The target is a translation protein SH3-like domain-containing protein from leotiomyceta.

Target sequence: MREGDVRAIEPRARPAGGSSNAESVPIPCHFVRIGDILILQGRPCQVIRISVSPQTGQHRYLGVDLFTRQLHEESSFISNPSPSVVVQTMLGPVYKTYRILDIRDDGHVVAMTESGDVKQGLPVVPQGHLFRRIKEAFEEGRGSIRALVIHDGGRELVVDYKVIHASRL

Starting minibinder sequence: GSYEATVELNEDPDDPTLEVVIRDGDGEEEITFTYDDLEDALEIFLQLYRMELKEAEGDEDLAEAYREAIELLEELLEEEEEEEEEQ

Predicted complex (target, then binder):
Amino acid sequence: MREGDVRAIEPRARPAGGSSNAESVPIPCHFVRIGDILILQGRPCQVIRISVSPQTGQHRYLGVDLFTRQLHEESSFISNPSPSVVVQTMLGPVYKTYRILDIRDDGHVVAMTESGDVKQGLPVVPQGHLFRRIKEAFEEGRGSIRALVIHDGGRELVVDYKVIHASRL
Amino acid sequence: GSYEATVELNEDPDDPTLEVVIRDGDGEEEITFTYDDLEDALEIFLQLYRMELKEAEGDEDLAEAYREAIELLEELLEEEEEEEEEQ
Repeated sequence: MREGDVRAIEPRARPAGGSSNAESVPIPCHFVRIGDILILQGRPCQVIRISVSPQTGQHRYLGVDLFTRQLHEESSFISNPSPSVVVQTMLGPVYKTYRILDIRDDGHVVAMTESGDVKQGLPVVPQGHLFRRIKEAFEEGRGSIRALVIHDGGRELVVDYKVIHASRL
Repeated sequence: GSYEATVELNEDPDDPTLEVVIRDGDGEEEITFTYDDLEDALEIFLQLYRMELKEAEGDEDLAEAYREAIELLEELLEEEEEEEEEQ
């Protein structure tokens, strides 16, 4: 197994989740910050440490699996789109976006999928005050609140949110 | 040379963080985690520093710093578990 073959395989250049169905997207390393979510060793993880190899210049990411709470670590994928340009990427998750309908007192949210199915109790990742921030945004009522959701083996987890401003809604 | 480990717990409900810093004379390495559940954060850091200790073979000063961090984290976890058992 050779490091050079990673670029030739190009599954990282085109996320191959689900046999060419992208469960992941490439993210340039310079966009990645502590707290962001990456796919590390095939697992959705929240990044807690970023380092750079002094020998190779590769970024290396350590993260906590959002579901199992186990640590995973992976180095960046290096590519050369031209002879003098080096690009380093990681894989990020593909999110599902659900419309938040209600906030429950037990830390879960009620949300509707694009197909109209209602999820009665979506858990929220226990970091970054996310539940509180979602609740505050929802209670302000200035727009439609969308939950960004990651799936794993039939489980779902809210990991971020967006406010869609309703000047047209 | 020698290393120093510190563990800082901030329980302010507006900015709850757990932080570990490993220092030597040339610089420092810091990991900070904003937690919603302190026990979860403590267990994540213990997992990390137990792994780091295992990989520090051959650098006894660094290994000692990791052991110190682990001991401090274990004390915090024990305190957290005792509070949950309090009636």

All structures and effects described here come from computational modelling and scoring of the interface, not from experiment.

## Candidate 1: Glu55 to Arg

The binder's Glu55, a helix residue with no steady target contact, changes to Arg. The candidate scores below its parent, the starting design, and is set aside. The binder adopts a different pose, in which Arg55 has a backbone hydrogen bond with the target's Arg133 but also brings like charges together. Repulsion may contribute, although the new pose makes a single cause hard to assign.

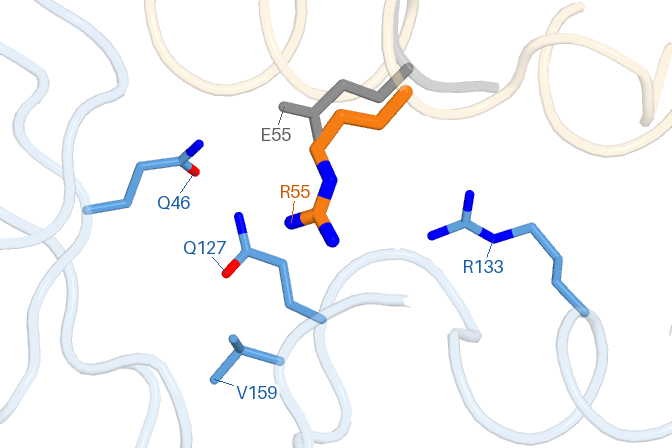
Glu55 to Arg with target Gln46, Gln127, Arg133 and Val159; close-ups show the old side chain in gray, the new one in orange and target residues in blue. Throughout, dashed lines are the polar contacts of just the one model drawn; the discussion ignores those that don't recur across predictions.

## Candidate 2: Asp36 to Asn, Leu48 to Arg

Asp36, in a binder loop, rests against the target's Pro126 and Gln127 and hydrogen-bonds to the backbone of Gln127 and His129. Leu48, in the helix, lies against target Leu62 and Leu71. Changing them to Asn and Arg, respectively, is predicted to destabilize the complex severely, and neither is kept. The model cannot place the binder reliably. Asn lacks the charge that makes Asp a strong hydrogen-bond acceptor, and Arg is ill suited to a pair of leucines, so either could be responsible.

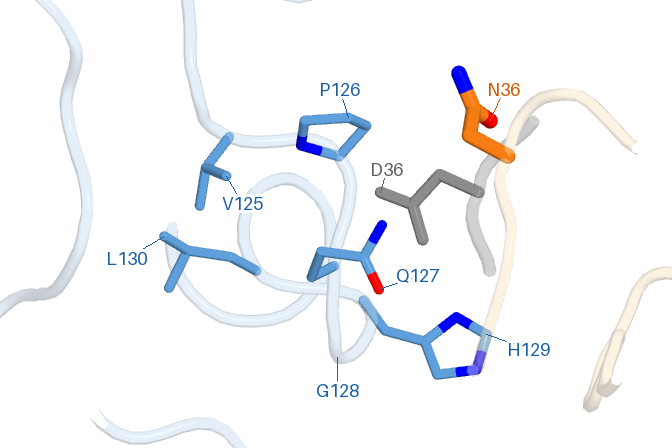
Asp36 to Asn with target residues Val125 through Leu130.

## Candidate 3: Pro13 to Ser, Gln47 to Thr

The binder's loop residue Pro13, which grazes target His129 and Arg132, becomes Ser. Its helix residue Gln47, which hydrogen-bonds to the backbone of target Arg69 and Leu71 and lies along Gln70 and Leu71, becomes Thr. This candidate underperforms in silico and is dropped.

Ser13 gains a backbone hydrogen bond with Arg132, but Thr47 only brushes Leu71. The pose shifts, adding contacts with target Ile48 and Gly128 while binder Asp36 loses its bond to Gln127. Thr is probably too short to reach the backbone as Gln does, though the substitutions are not tested separately.

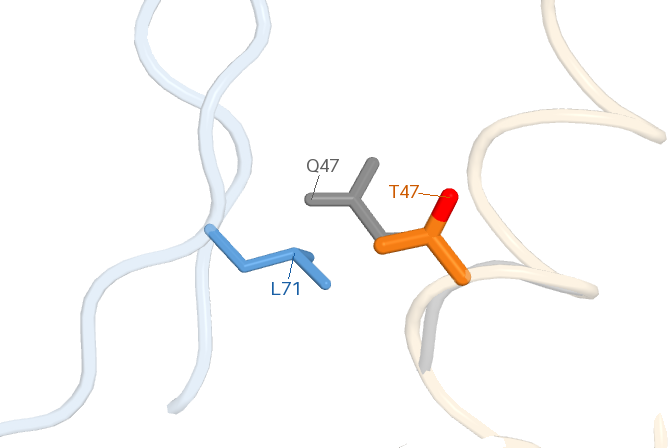
Gln47 to Thr with target Leu71.

## Candidate 4: Asp14 to Glu, Leu48 to Val

Glu replaces the binder's loop residue Asp14, which forms a salt bridge with target Arg132, and Val replaces Leu48, the neighbor of target Leu62 and Leu71. The pair is computed to be unfavorable, so the parent stands. Glu14 makes only glancing contact with Arg132, while Val48 still meets both leucines. The lost salt bridge or a looser fit of the smaller Val could explain the result; this candidate alone cannot distinguish them.

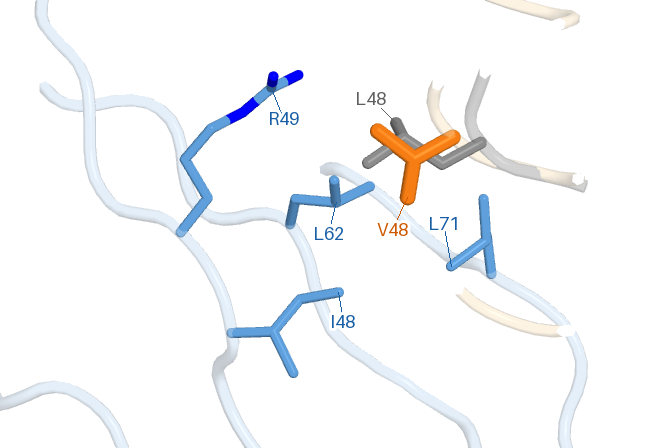
Leu48 to Val with target Ile48, Arg49, Leu62 and Leu71.

## Candidate 5: Phe33 to Arg

Phe33, on the binder's third strand, sits against target Ile48 and Gln127. Its substitution by Arg is predicted to weaken binding and is not retained. Arg33 hydrogen-bonds to target Gln46 but comes close to the positive charge of Arg69. Elsewhere, binder Asp36 and Met51 gain contacts with target His129 and Leu62, and binder Ile31 loses touch with target Arg49. Exchanging a nonpolar contact for charge repulsion likely costs more than the gains return.

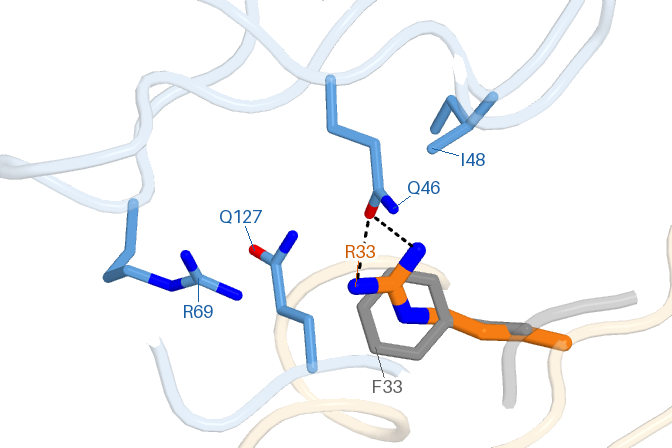
Phe33 to Arg with target Gln46, Ile48, Arg69 and Gln127.

## Candidate 6: Asp14 to Gln

The binder's Asp14, the salt-bridge partner of target Arg132, changes to neutral Gln. The candidate scores about level with the parent, which stays in place. Gln14 has no persistent target contact, so the salt bridge appears dispensable, perhaps because water competes well for charges on a loop. This makes Val48 the likelier liability in candidate 4.

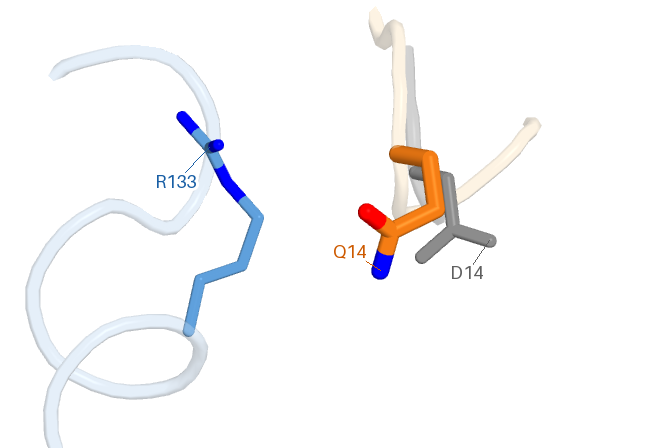
Asp14 to Gln with target Arg133.

## Candidate 7: Met51 to Tyr

Met51, in the binder's helix, makes light contact with target Leu62 and Leu71. With Tyr in its place, the candidate scores far below the parent and is discarded. Yet Tyr51 presses against Leu62 and Glu73 of the target and hydrogen-bonds to Glu73. These contacts do not explain the loss, though a rigid ring may be harder to accommodate than flexible Met.

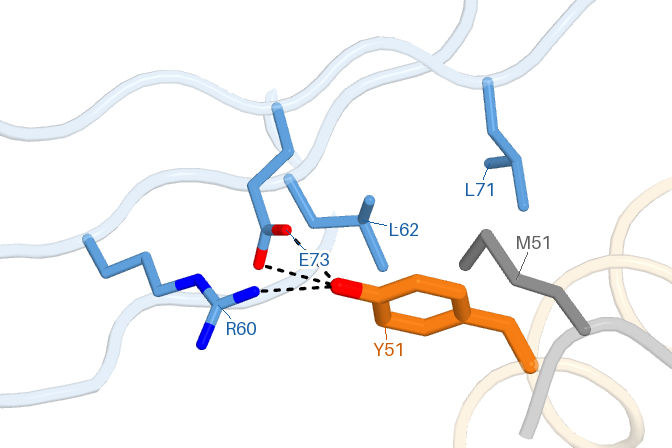
Met51 to Tyr with target Arg60, Leu62, Leu71 and Glu73.

## Candidate 8: Asp14 to Thr, Asp40 to Leu

The binder's Asp14, paired with target Arg132, becomes Thr, and its helix residue Asp40, salt-bridged to target Arg69, becomes Leu. Together they are computed to be strongly unfavorable, and the starting design remains the parent. No dependable binding arrangement emerges. Because position 14 tolerates losing its charge, suspicion falls on Leu40, which cannot pair with Arg69. A separate effect of the branched Thr on the loop is not excluded.

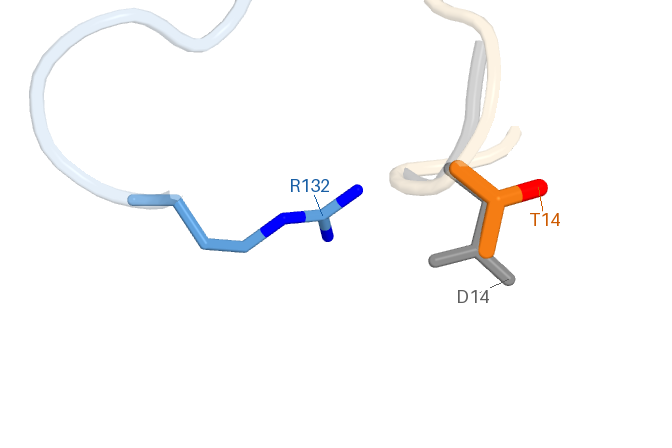
Asp14 to Thr with target Arg132.

## Candidate 9: Phe33 to Leu, Thr34 to Ser

On the binder's third strand, Phe33 contacts target Ile48 and Gln127, and Thr34 leans on target Gly128. They change to Leu and Ser, respectively. The combination is predicted to stabilize the complex and becomes the new parent.

Leu33 keeps the contact with Ile48, and Ser34 forms a backbone-to-backbone hydrogen bond with Gly128. In a nearby binder loop, Asp14 gains a backbone hydrogen bond with target Arg132, and Asp15 a hydrogen bond to His129. The smaller side chains may let the binder settle closer to this stretch of the target, but the credit belongs to the pair.

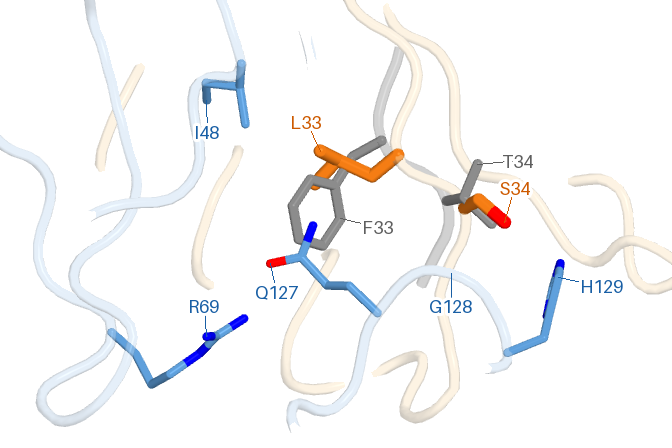
Phe33 to Leu and Thr34 to Ser with target Ile48, Arg69, Gln127, Gly128 and His129.

## Candidate 10: Thr32 to Pro, Ser34 to Thr

Pro replaces the binder's Thr32, a strand residue without a lasting target contact, and Ser34, backbone-bonded to target Gly128, returns to Thr. The result underperforms the new parent in silico and is set aside. Neither new residue engages the target steadily, and binder Asp15 loses its bond to target His129. This fits a role for Ser34 in seating the strand, but Pro, which lacks a backbone NH, could itself distort the strand.

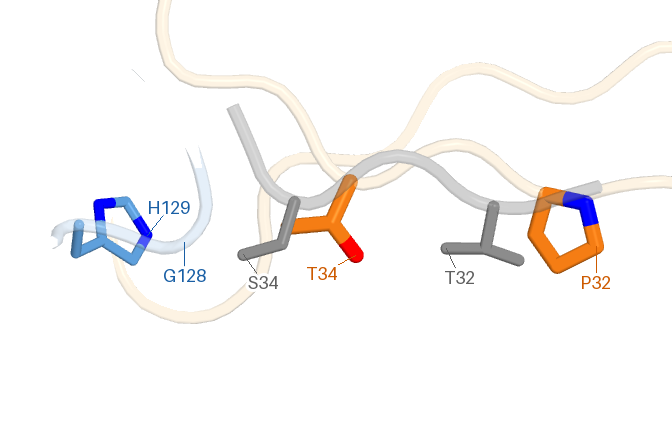
Thr32 to Pro and Ser34 to Thr with target Gly128 and His129.

## Candidate 11: Ile31 to Thr

Ile31, on the same binder strand, lies against target Arg49. Substituting Thr is predicted to weaken binding, so Ile stays. Thr31 hydrogen-bonds to Arg49, while binder Leu33 loses contact with target Ile48. Arginine has a nonpolar stem as well as a charged tip, and covering it with Ile may be worth more than an added hydrogen bond.

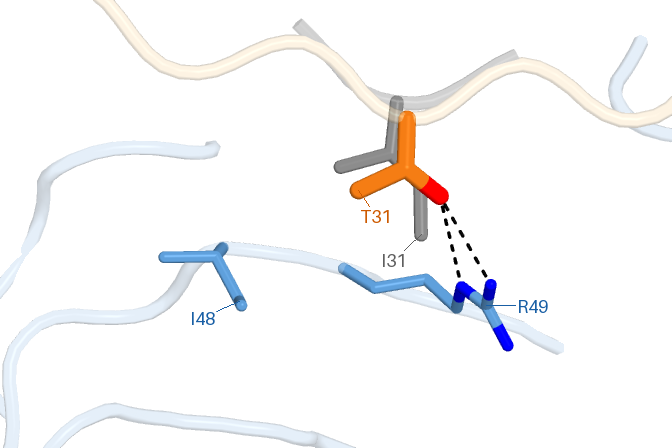
Ile31 to Thr with target Ile48 and Arg49.

## Candidate 12: Glu29 to Leu

Glu29, also on that strand, forms a salt bridge with target Arg49 in the parent. The candidate with Leu here scores below the parent and goes no further. Leu29 finds no regular partner on the target, so the likely cost is an ion pair removed with nothing to replace it.

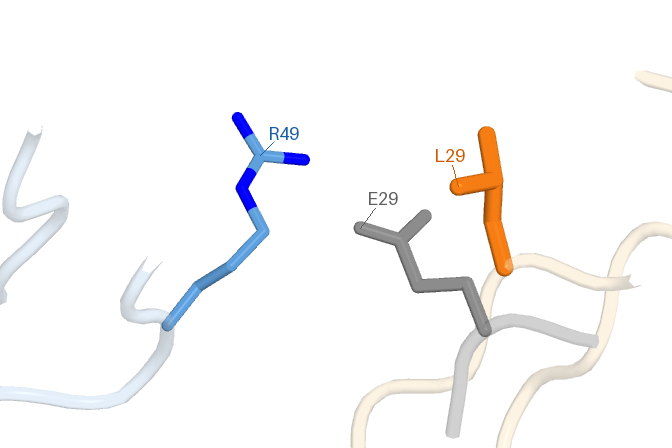
Glu29 to Leu with target Arg49.

## Candidate 13: Glu52 to Asp

Glu52 reaches from the binder's helix to form another salt bridge with target Arg49. Shortening it to Asp is computed to be favorable, and this candidate becomes the parent.

Asp52 preserves the salt bridge. Binder Leu48 now also meets Arg49, and Met51 sits more firmly on target Leu62. Against this, binder Leu33 leaves target Ile48, and binder Glu55 approaches the like-charged target Glu73. The shorter acid plausibly draws the helix closer, improving its fit enough to outweigh those costs.

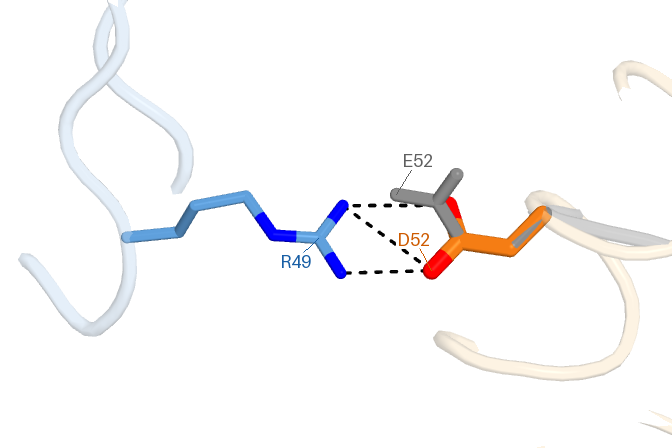
Glu52 to Asp with target Arg49.

## Candidate 14: Thr32 to Gln

The binder's Thr32, which in this parent just brushes target Arg2, changes to Gln. The substitution is predicted to destabilize the complex and is not carried forward. Gln32 holds no steady contact, and the pose shifts. So faint a lost contact explains little; Thr, which favors strand geometry, may instead help shape this part of the binder.

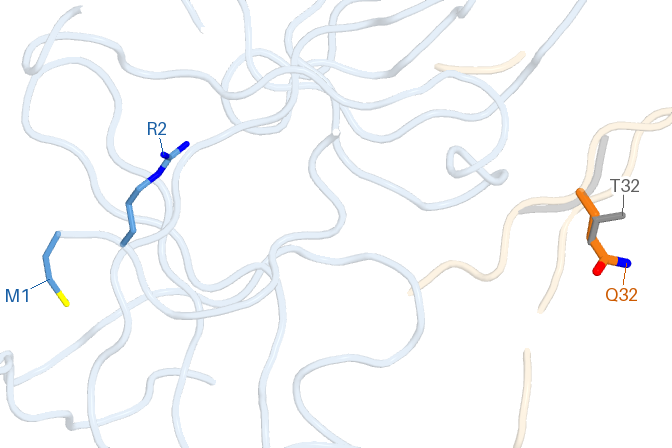
Thr32 to Gln with target Met1 and Arg2.

## Candidate 15: Asp14 to Glu

The binder's Asp14, now linked to target Arg132 by a backbone hydrogen bond, becomes Glu. Predicted binding is essentially unchanged, and the parent is retained. Glu14 makes the same bond, consistent with a position where side-chain length matters little. Although the parent differs, this again points to Val48 in candidate 4.

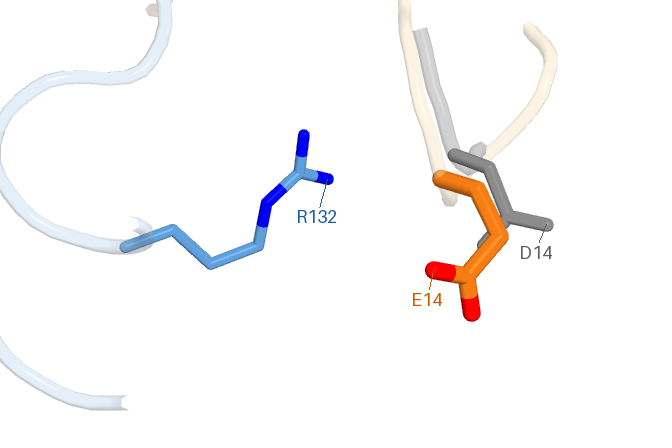
Asp14 to Glu with target Arg132.

## Candidate 16: Thr32 to Gln, Tyr35 to Arg

The binder's Thr32, lightly touching target Arg2, becomes Gln, and its loop residue Tyr35, lightly touching target His129, becomes Arg. The candidate underperforms by a wide margin in silico and is dropped. Its position on the target cannot be modelled with confidence. Gln32 alone costs less, so Arg35 appears to add to the damage, perhaps by removing a ring that supports the binder's fold or by adding positive charge near an arginine-rich surface.

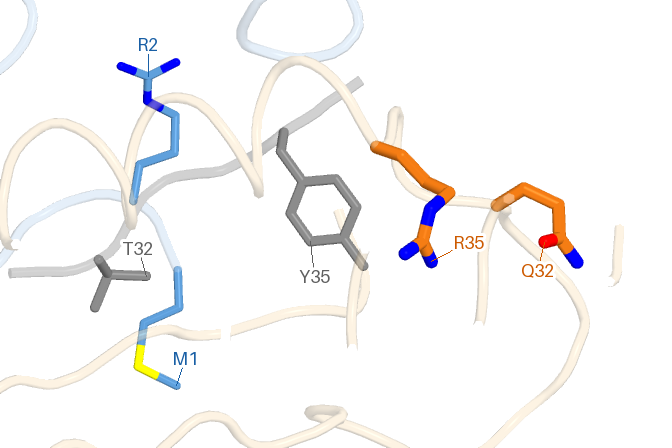
Thr32 to Gln and Tyr35 to Arg with target Met1 and Arg2.

## The resulting design

Candidate 13 is the best overall, carrying Phe33 to Leu, Thr34 to Ser and Glu52 to Asp. It scores far above the starting design, and its interface is predicted with confidence.

Final sequence: GSYEATVELNEDPDDPTLEVVIRDGDGEEEITLSYDDLEDALEIFLQLYRMDLKEAEGDEDLAEAYREAIELLEELLEEEEEEEEEQ

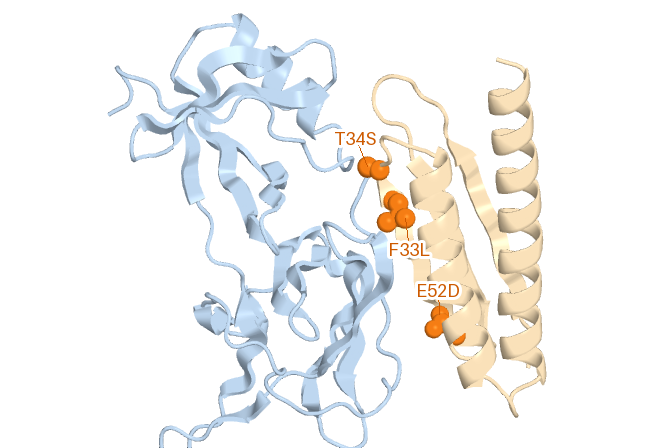
The final complex, with the target in pale blue, the binder in pale orange and side chains that differ from the start as orange spheres.

## What the target wants

The predictions favor acidic side chains facing the target's Arg49 and Arg69: binder Glu29 and Asp52 at the former and, on less direct evidence, Asp40 at the latter. Along the binder's helix, nonpolar Ile44, Leu48 and Met51 cover target Val64, Leu62 and Leu71, while Gln47 has the length and polarity to bond with the backbone of Arg69 and Leu71.

The target's loop from Pro126 to His129 is met by binder Ser34, Asp36, Asp15 and Pro16, with backbone hydrogen bonds from positions 13 and 14 to target Arg132 alongside. On the binder's strand, the predictions prefer the compact Leu33 and Ser34 pair, with Ile31 and Thr32 retained. Position 14 accepts Glu or Gln with little change.

The models argue against adding Arg to this binder face, since every candidate that does so scores below its parent. They also disfavor Leu in place of the salt-bridging acids at 29 and probably 40, a bulky ring at 51, and probably shorter side chains at 47 and 48. An extra hydrogen bond is no guarantee of stronger predicted binding; the favored substitutions are conservative ones that appear to improve the fit of surfaces already in contact.